Client: The binder covers a largely helical face of an Enterococcus metal ABC transporter solute-binding protein of the Zn/Mn family, along with neighboring loops.

Target sequence: LEGQSEKGKEDPHAWLNLENGVIYAKNIEKQLAEKDPDNKKFYKENLDKYIEKLDSLDKEAKSKFASIPNDKKMIVTSEGCFKYFSKAYNVPSAYIWEINTEEEGTPDQIKHLVEKLRTTKVPSLFVESSVDDRPMKTVSKDTNIPIYSTIFTDSIAEKGQDGDSYYAMMKWNLDKIAEGLSK

Starting 69-residue minibinder: SEERREKFREFFDAFLEEVDRQEKGVYSREFAIILLDILEYLFGYPDDRGDDDIDREEFREEMRERFRR

Predicted complex (target, then binder):
Amino acid sequence: LEGQSEKGKEDPHAWLNLENGVIYAKNIEKQLAEKDPDNKKFYKENLDKYIEKLDSLDKEAKSKFASIPNDKKMIVTSEGCFKYFSKAYNVPSAYIWEINTEEEGTPDQIKHLVEKLRTTKVPSLFVESSVDDRPMKTVSKDTNIPIYSTIFTDSIAEKGQDGDSYYAMMKWNLDKIAEGLSK
Amino acid sequence: SEERREKFREFFDAFLEEVDRQEKGVYSREFAIILLDILEYLFGYPDDRGDDDIDREEFREEMRERFRR
Repeated sequence: LEGQSEKGKEDPHAWLNLENGVIYAKNIEKQLAEKDPDNKKFYKENLDKYIEKLDSLDKEAKSKFASIPNDKKMIVTSEGCFKYFSKAYNVPSAYIWEINTEEEGTPDQIKHLVEKLRTTKVPSLFVESSVDDRPMKTVSKDTNIPIYSTIFTDSIAEKGQDGDSYYAMMKWNLDKIAEGLSK
Repeated sequence: SEERREKFREFFDAFLEEVDRQEKGVYSREFAIILLDILEYLFGYPDDRGDDDIDREEFREEMRERFRR
């Protein structure tokens, strides 16, 4: 009940766990310091500031999710992109289709999710900015659970203000998911 | 400055090559953009002008265009 399929869940979205974001930042700072040692102190100072921002957001999010009743606490999205998120924040994930599937939004996929949702009190659905929202709109209609917000799993290079940076994307996602699941 | 921006491009290209080498070419465009966002924060934008937001946004768009195919 945590996922749709174990065999098809090679989820690349590790950056949806802020602890991994901290790891990426540390690795990048190491490269910067090695290749540009004259600015090593500056890069370290920036790293420390960034880690503080990411850790603070991560701690806040974990506190918010811990307060949500278990029968409401499920992130429901179109694709199986939230497996790292689910583990990081202890929020079970459900979705219409697996990543890298050829069939996205089939009647059987929608039916299966709708049946699962009927055993929960999940108050909100979500849709990724990168996918066709029509399958999730069908789930919303069939369950009477509203789509609360768009969320970002993949950053699009030319996208505007909301979700422009990794921090902003994660803050938006975490805030909207916590808000929606607290309804 | 343009010299600083060129150094940033060099670092990012070198970093992407290392990620591509380690992942055997199995990284997504979206992951690379996340890494670019992090690199931009850590590298900084040393600029002595008071109105730098437009210039930074144009540079960000240039870097993001490198991932459009």

What holds them together?

Consultant: All the structures and outcomes here are computed, not measured. The binder's second helix lays F31, I34, L35, I38, L39 and L42 across a hydrophobic patch that includes target W15, Y24, I28, L32 and Y166. Its first helix meets target K35 and D36, and its third reaches target D164. Each step is compared with the parent, the best design so far.

Client: Where does R to K at position 68 stand against the parent?

Consultant: Level in predicted binding. This loop arginine only grazes target A157, and lysine keeps the charge with no lasting contact. The parent stays.

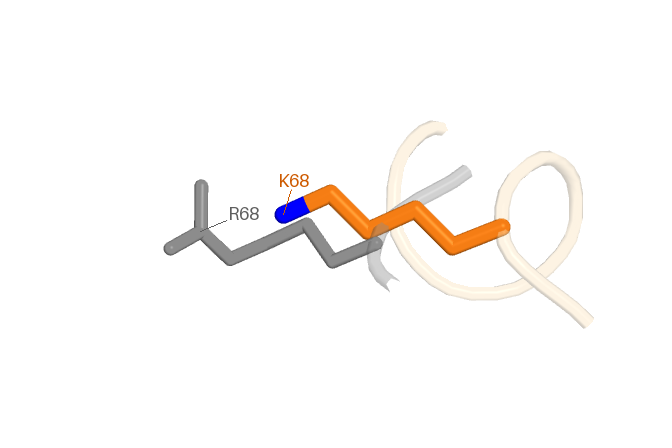
R to K at position 68, with the old side chain gray and the new orange; target residues would be blue, but none is close enough to draw. Throughout, dashed lines are the polar contacts of just the one model drawn; the text counts only contacts that most of the models share.

Client: How does affinity change with F to L at position 11 plus E to K at position 30?

Consultant: Predicted affinity holds steady, so neither is kept. In the first helix, leucine retains target K35 but loses L32 and D36. In the second, lysine removes a like-charge pairing with target D154 and hydrogen-bonds to T153. A loss and a gain may cancel.

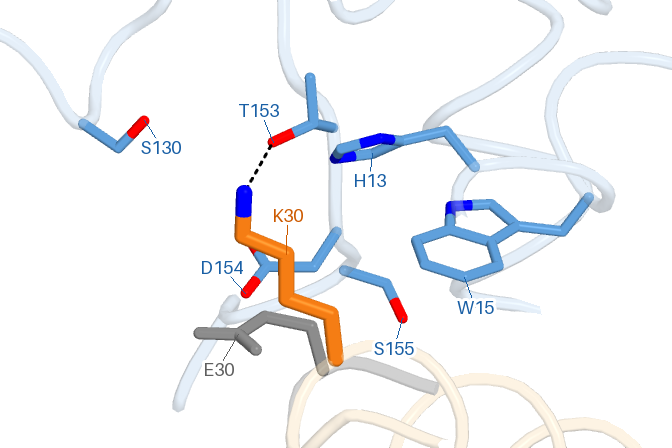
E to K at position 30, near target W15, T153 and D154.

Client: Any benefit from R to W at position 4?

Consultant: No predicted benefit or harm, and the parent stands. This first-helix arginine brushes target D36, N39, F42 and Y43, while tryptophan finds no steady partner.

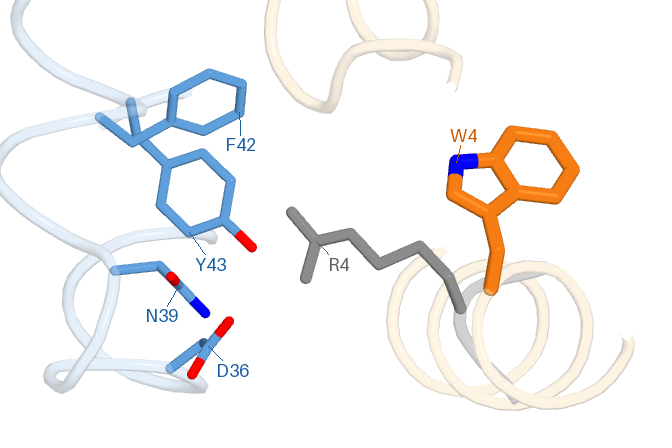
R to W at position 4, near target D36, N39, F42 and Y43.

Client: Where does L to Q at position 42 with R to Y at position 64 stand?

Consultant: Behind the parent in the predictions, so both are dropped. Glutamine hydrogen-bonds to target Y43 and N46 but gives up leucine's packing on A25, I28, E29 and L47. In the third helix, tyrosine trades a hydrogen bond to target D164's backbone for one to I156's, and the binder shifts. Lost hydrophobic packing is a plausible cause, though the substitutions aren't separated.

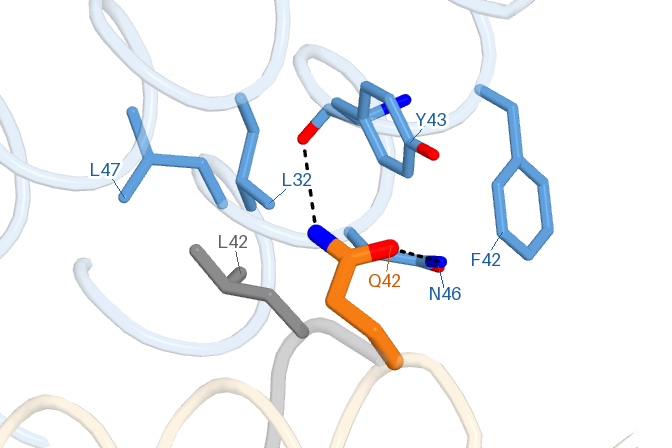
L to Q at position 42, near target L32, Y43, N46 and L47.

Client: What does I to T at position 33 do to affinity?

Consultant: Predicted affinity is about the same. In the second helix, threonine settles against target S155 and I156, which isoleucine only skims, but that seems to add little. Isoleucine stays.

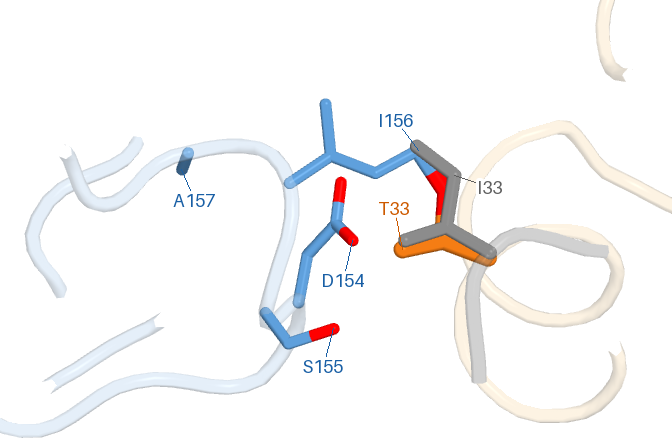
I to T at position 33, near target S155 and I156.

Client: Any benefit from L to I at position 42 with Y to R at position 45?

Consultant: Yes, a predicted benefit, and this becomes the parent. Isoleucine keeps target I28, E29, L47 and the backbone hydrogen bond to N46, and exchanges A25 for L32 and Y50. In the loop, arginine just reaches target F42, where tyrosine has no steady contact. Binder I34 also gains target D154 and S155. The branched isoleucine may fit the patch better, but neither substitution can take the credit alone.

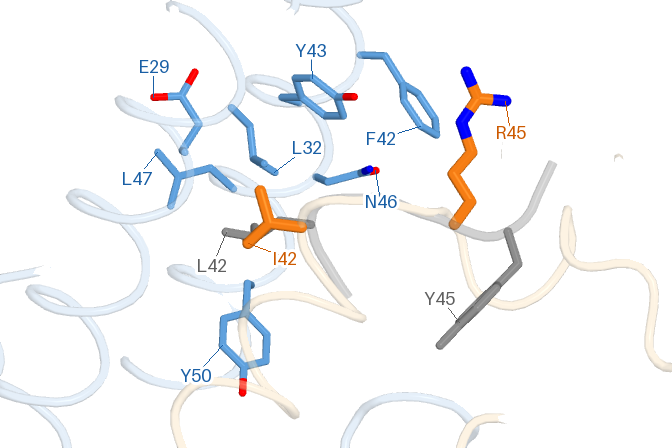
L to I at position 42 and Y to R at position 45, near target L32, F42, L47 and Y50.

Client: How does F to Y at position 15 with F to L at position 31 compare?

Consultant: It trails the parent in predicted binding and is set aside. Tyrosine loses binder F15's contact with target L1. Leucine at 31 still meets target W15 and Y24, but perhaps covers their rings less well than phenylalanine. Either could be responsible.

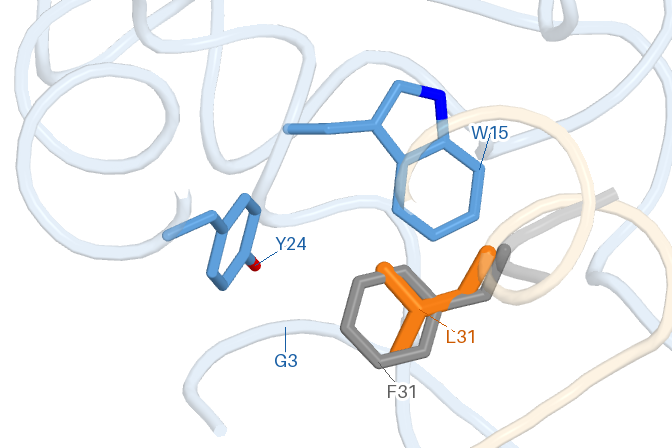
F to L at position 31, near target W15 and Y24.

Client: Describe the effect of E to F at position 40.

Consultant: Predicted affinity rises, making this the new parent. This second-helix glutamate scarcely touches target G163, and phenylalanine has no steady target contact, so the contacts don't explain the gain.

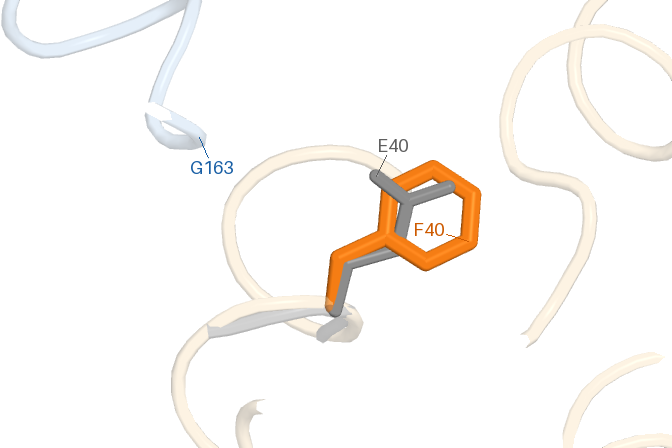
E to F at position 40, near target G163.

Client: Does L to V at position 39 help?

Consultant: No, it's a predicted liability, so leucine stays. From the second helix, leucine spans target I28 and L32. Valine keeps only I28, apparently too short to fill the space.

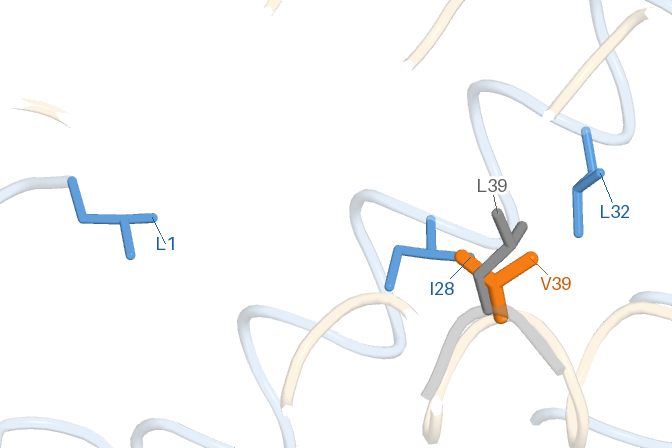
L to V at position 39, near target I28 and L32.

Client: Where does A to E at position 14 stand?

Consultant: Behind the parent, by prediction, and it isn't kept. This first-helix alanine has no steady target contact, whereas glutamate forms a salt bridge with target K35. Binder K7 and Y27 gain contacts too, so the contacts leave the decline unexplained. An exposed salt bridge often barely repays the cost of shedding water.

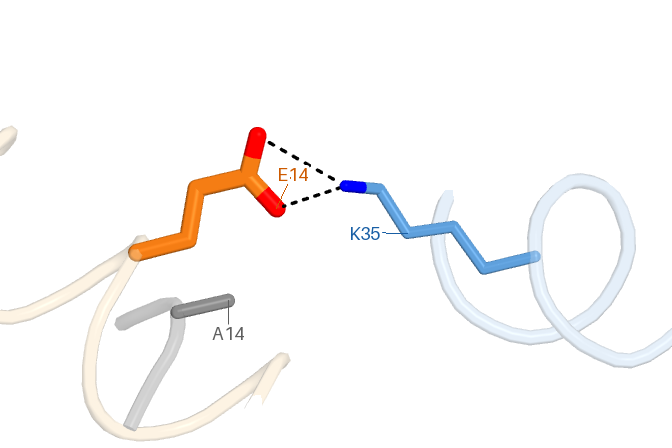
A to E at position 14, near target K35.

Client: What happens with G to A at position 44?

Consultant: Predicted affinity holds, and the parent is unchanged. This loop glycine lightly touches target F42 and N46. Alanine adds a backbone hydrogen bond to N46, and binder Y41 and P46 gain packing, without evident reward.

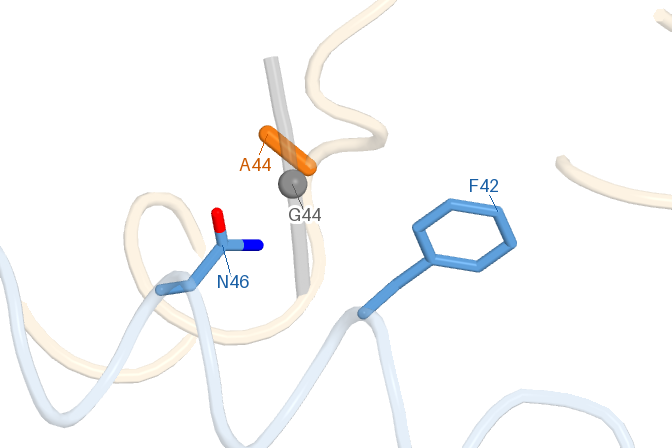
G to A at position 44, near target F42 and N46.

Client: Any benefit from D to Y at position 37?

Consultant: None; it's predicted to hurt, so aspartate remains. In the parent's second helix, it hydrogen-bonds to target S155. Tyrosine rests on S165 instead, which suggests this loop edge prefers a small polar partner.

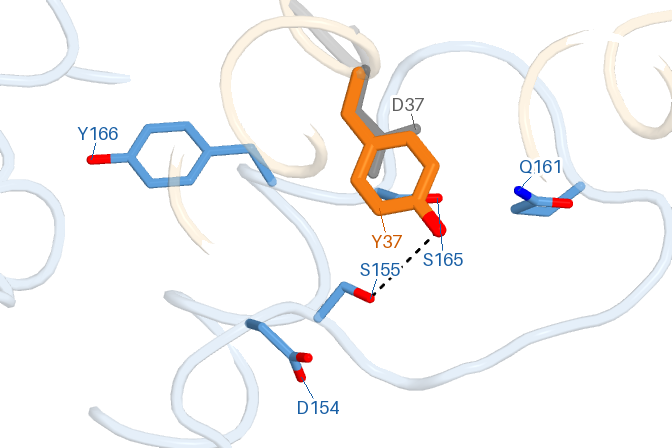
D to Y at position 37, near target S155 and S165.

Client: How does A to E at position 14 together with L to V at position 39 compare?

Consultant: It falls behind in predicted binding, as each does alone, and is discarded. Glutamate again pairs with target K35, and valine again loses L32. Binder F11 also leaves target K35 and D36 for Q31.

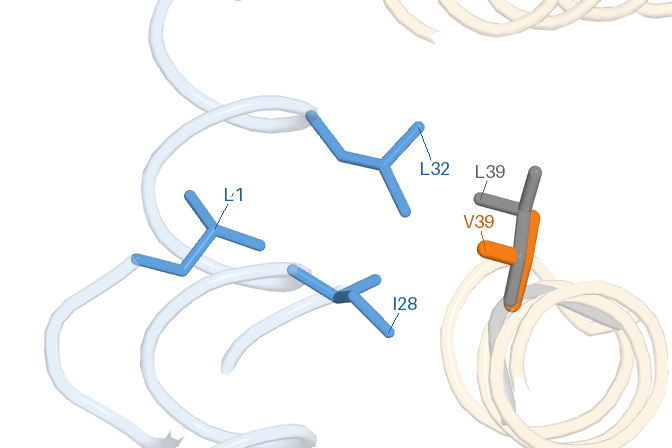
L to V at position 39 in the paired variant, near target I28 and L32.

Client: Describe the effect of G to M at position 44.

Consultant: Predicted affinity stays about level, so glycine remains. Like alanine, methionine makes a backbone hydrogen bond to target N46, and binder Y41 and I42 add contacts. The longer side chain finds no packing of its own, which may explain the tolerance.

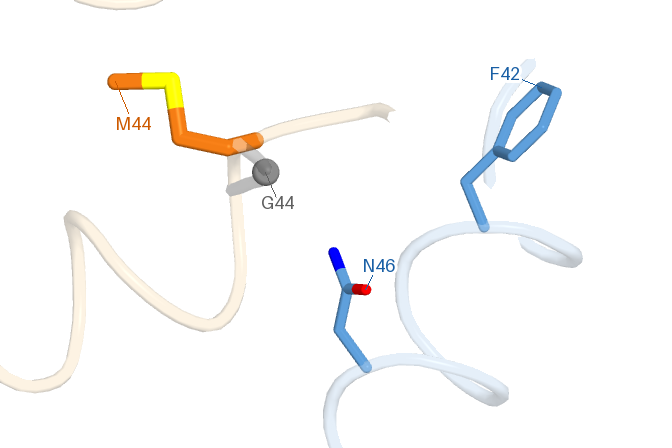
G to M at position 44, near target F42 and N46.

Client: Any benefit from R to Q at position 49 with R to K at position 56?

Consultant: Neither benefit nor harm is predicted, and the parent stands. Loop position 49 goes from no steady contact to grazing target D162. In the third helix, lysine loses arginine's hydrogen bond to target G163's backbone, and binder E30 loses its bonds to target H13 and T153. Those bonds appear dispensable here.

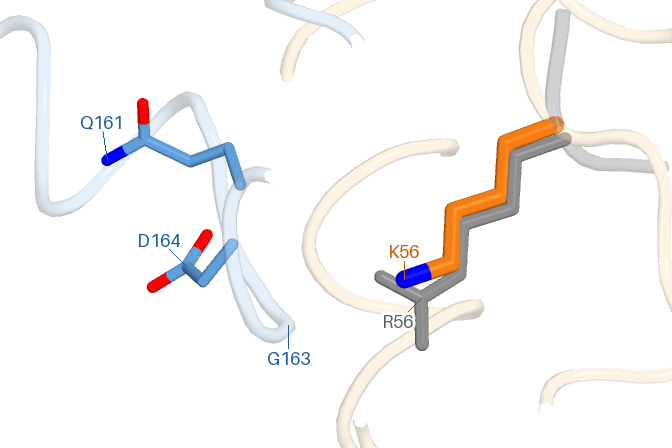
R to K at position 56, near target Q161, G163 and D164.

Client: Where does E to H at position 30 with I to W at position 42 stand?

Consultant: Far behind in the predictions, and both are rejected. The complex can't be modelled with confidence, so the new contacts are unknown. Tryptophan may be too bulky for isoleucine's place among target I28, L32, L47 and Y50. However, histidine also replaces a glutamate that packs on target W15 and D154, and could contribute.

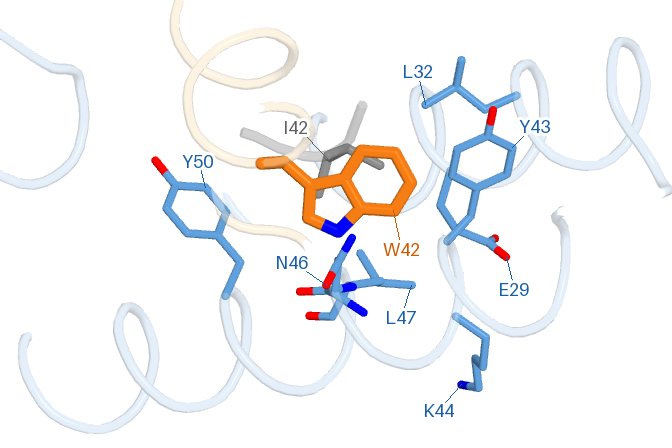
I to W at position 42 in an uncertain pose, near target L32, L47 and Y50.

Client: Which design is best overall?

Consultant: The one carrying E to F at position 40, L to I at position 42 and Y to R at position 45. Its modelled interface is confident, and it's predicted to bind far better than the start.

Final sequence: SEERREKFREFFDAFLEEVDRQEKGVYSREFAIILLDILFYIFGRPDDRGDDDIDREEFREEMRERFRR

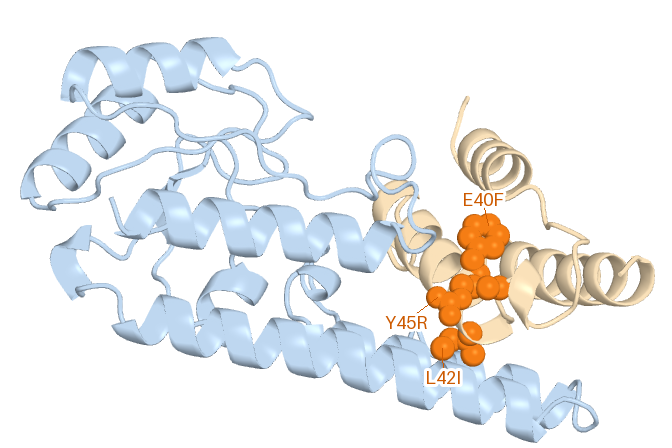
The final complex, with the target pale blue, the binder pale orange and the side chains that differ from the start as orange spheres.

Client: So what does this target want from a binder?

Consultant: The predictions favor a hydrophobic second helix. Binder F31 and I34 cover target W15, I38 sits among Y24, I28, Y50 and Y166, and L39 and I42 meet I28 and L32. Binder F11, Y41 and F43 extend that cover with aromatic rings.

They favor leucine's reach at 39 and a small hydrogen-bonding residue at 37. Phenylalanine at 40 is favored for unclear reasons. On evidence from paired substitutions only, they also favor an aromatic at 31 and a medium aliphatic at 42, with isoleucine there accompanied by arginine at 45. Binder positions 4, 33, 44 and 68 tolerate the substitutions tried.

They disfavor valine at 39, tyrosine at 37, glutamate at 14 and, less certainly, polar or very bulky residues at 42. An extra hydrogen bond or salt bridge at the rim doesn't by itself improve predicted binding.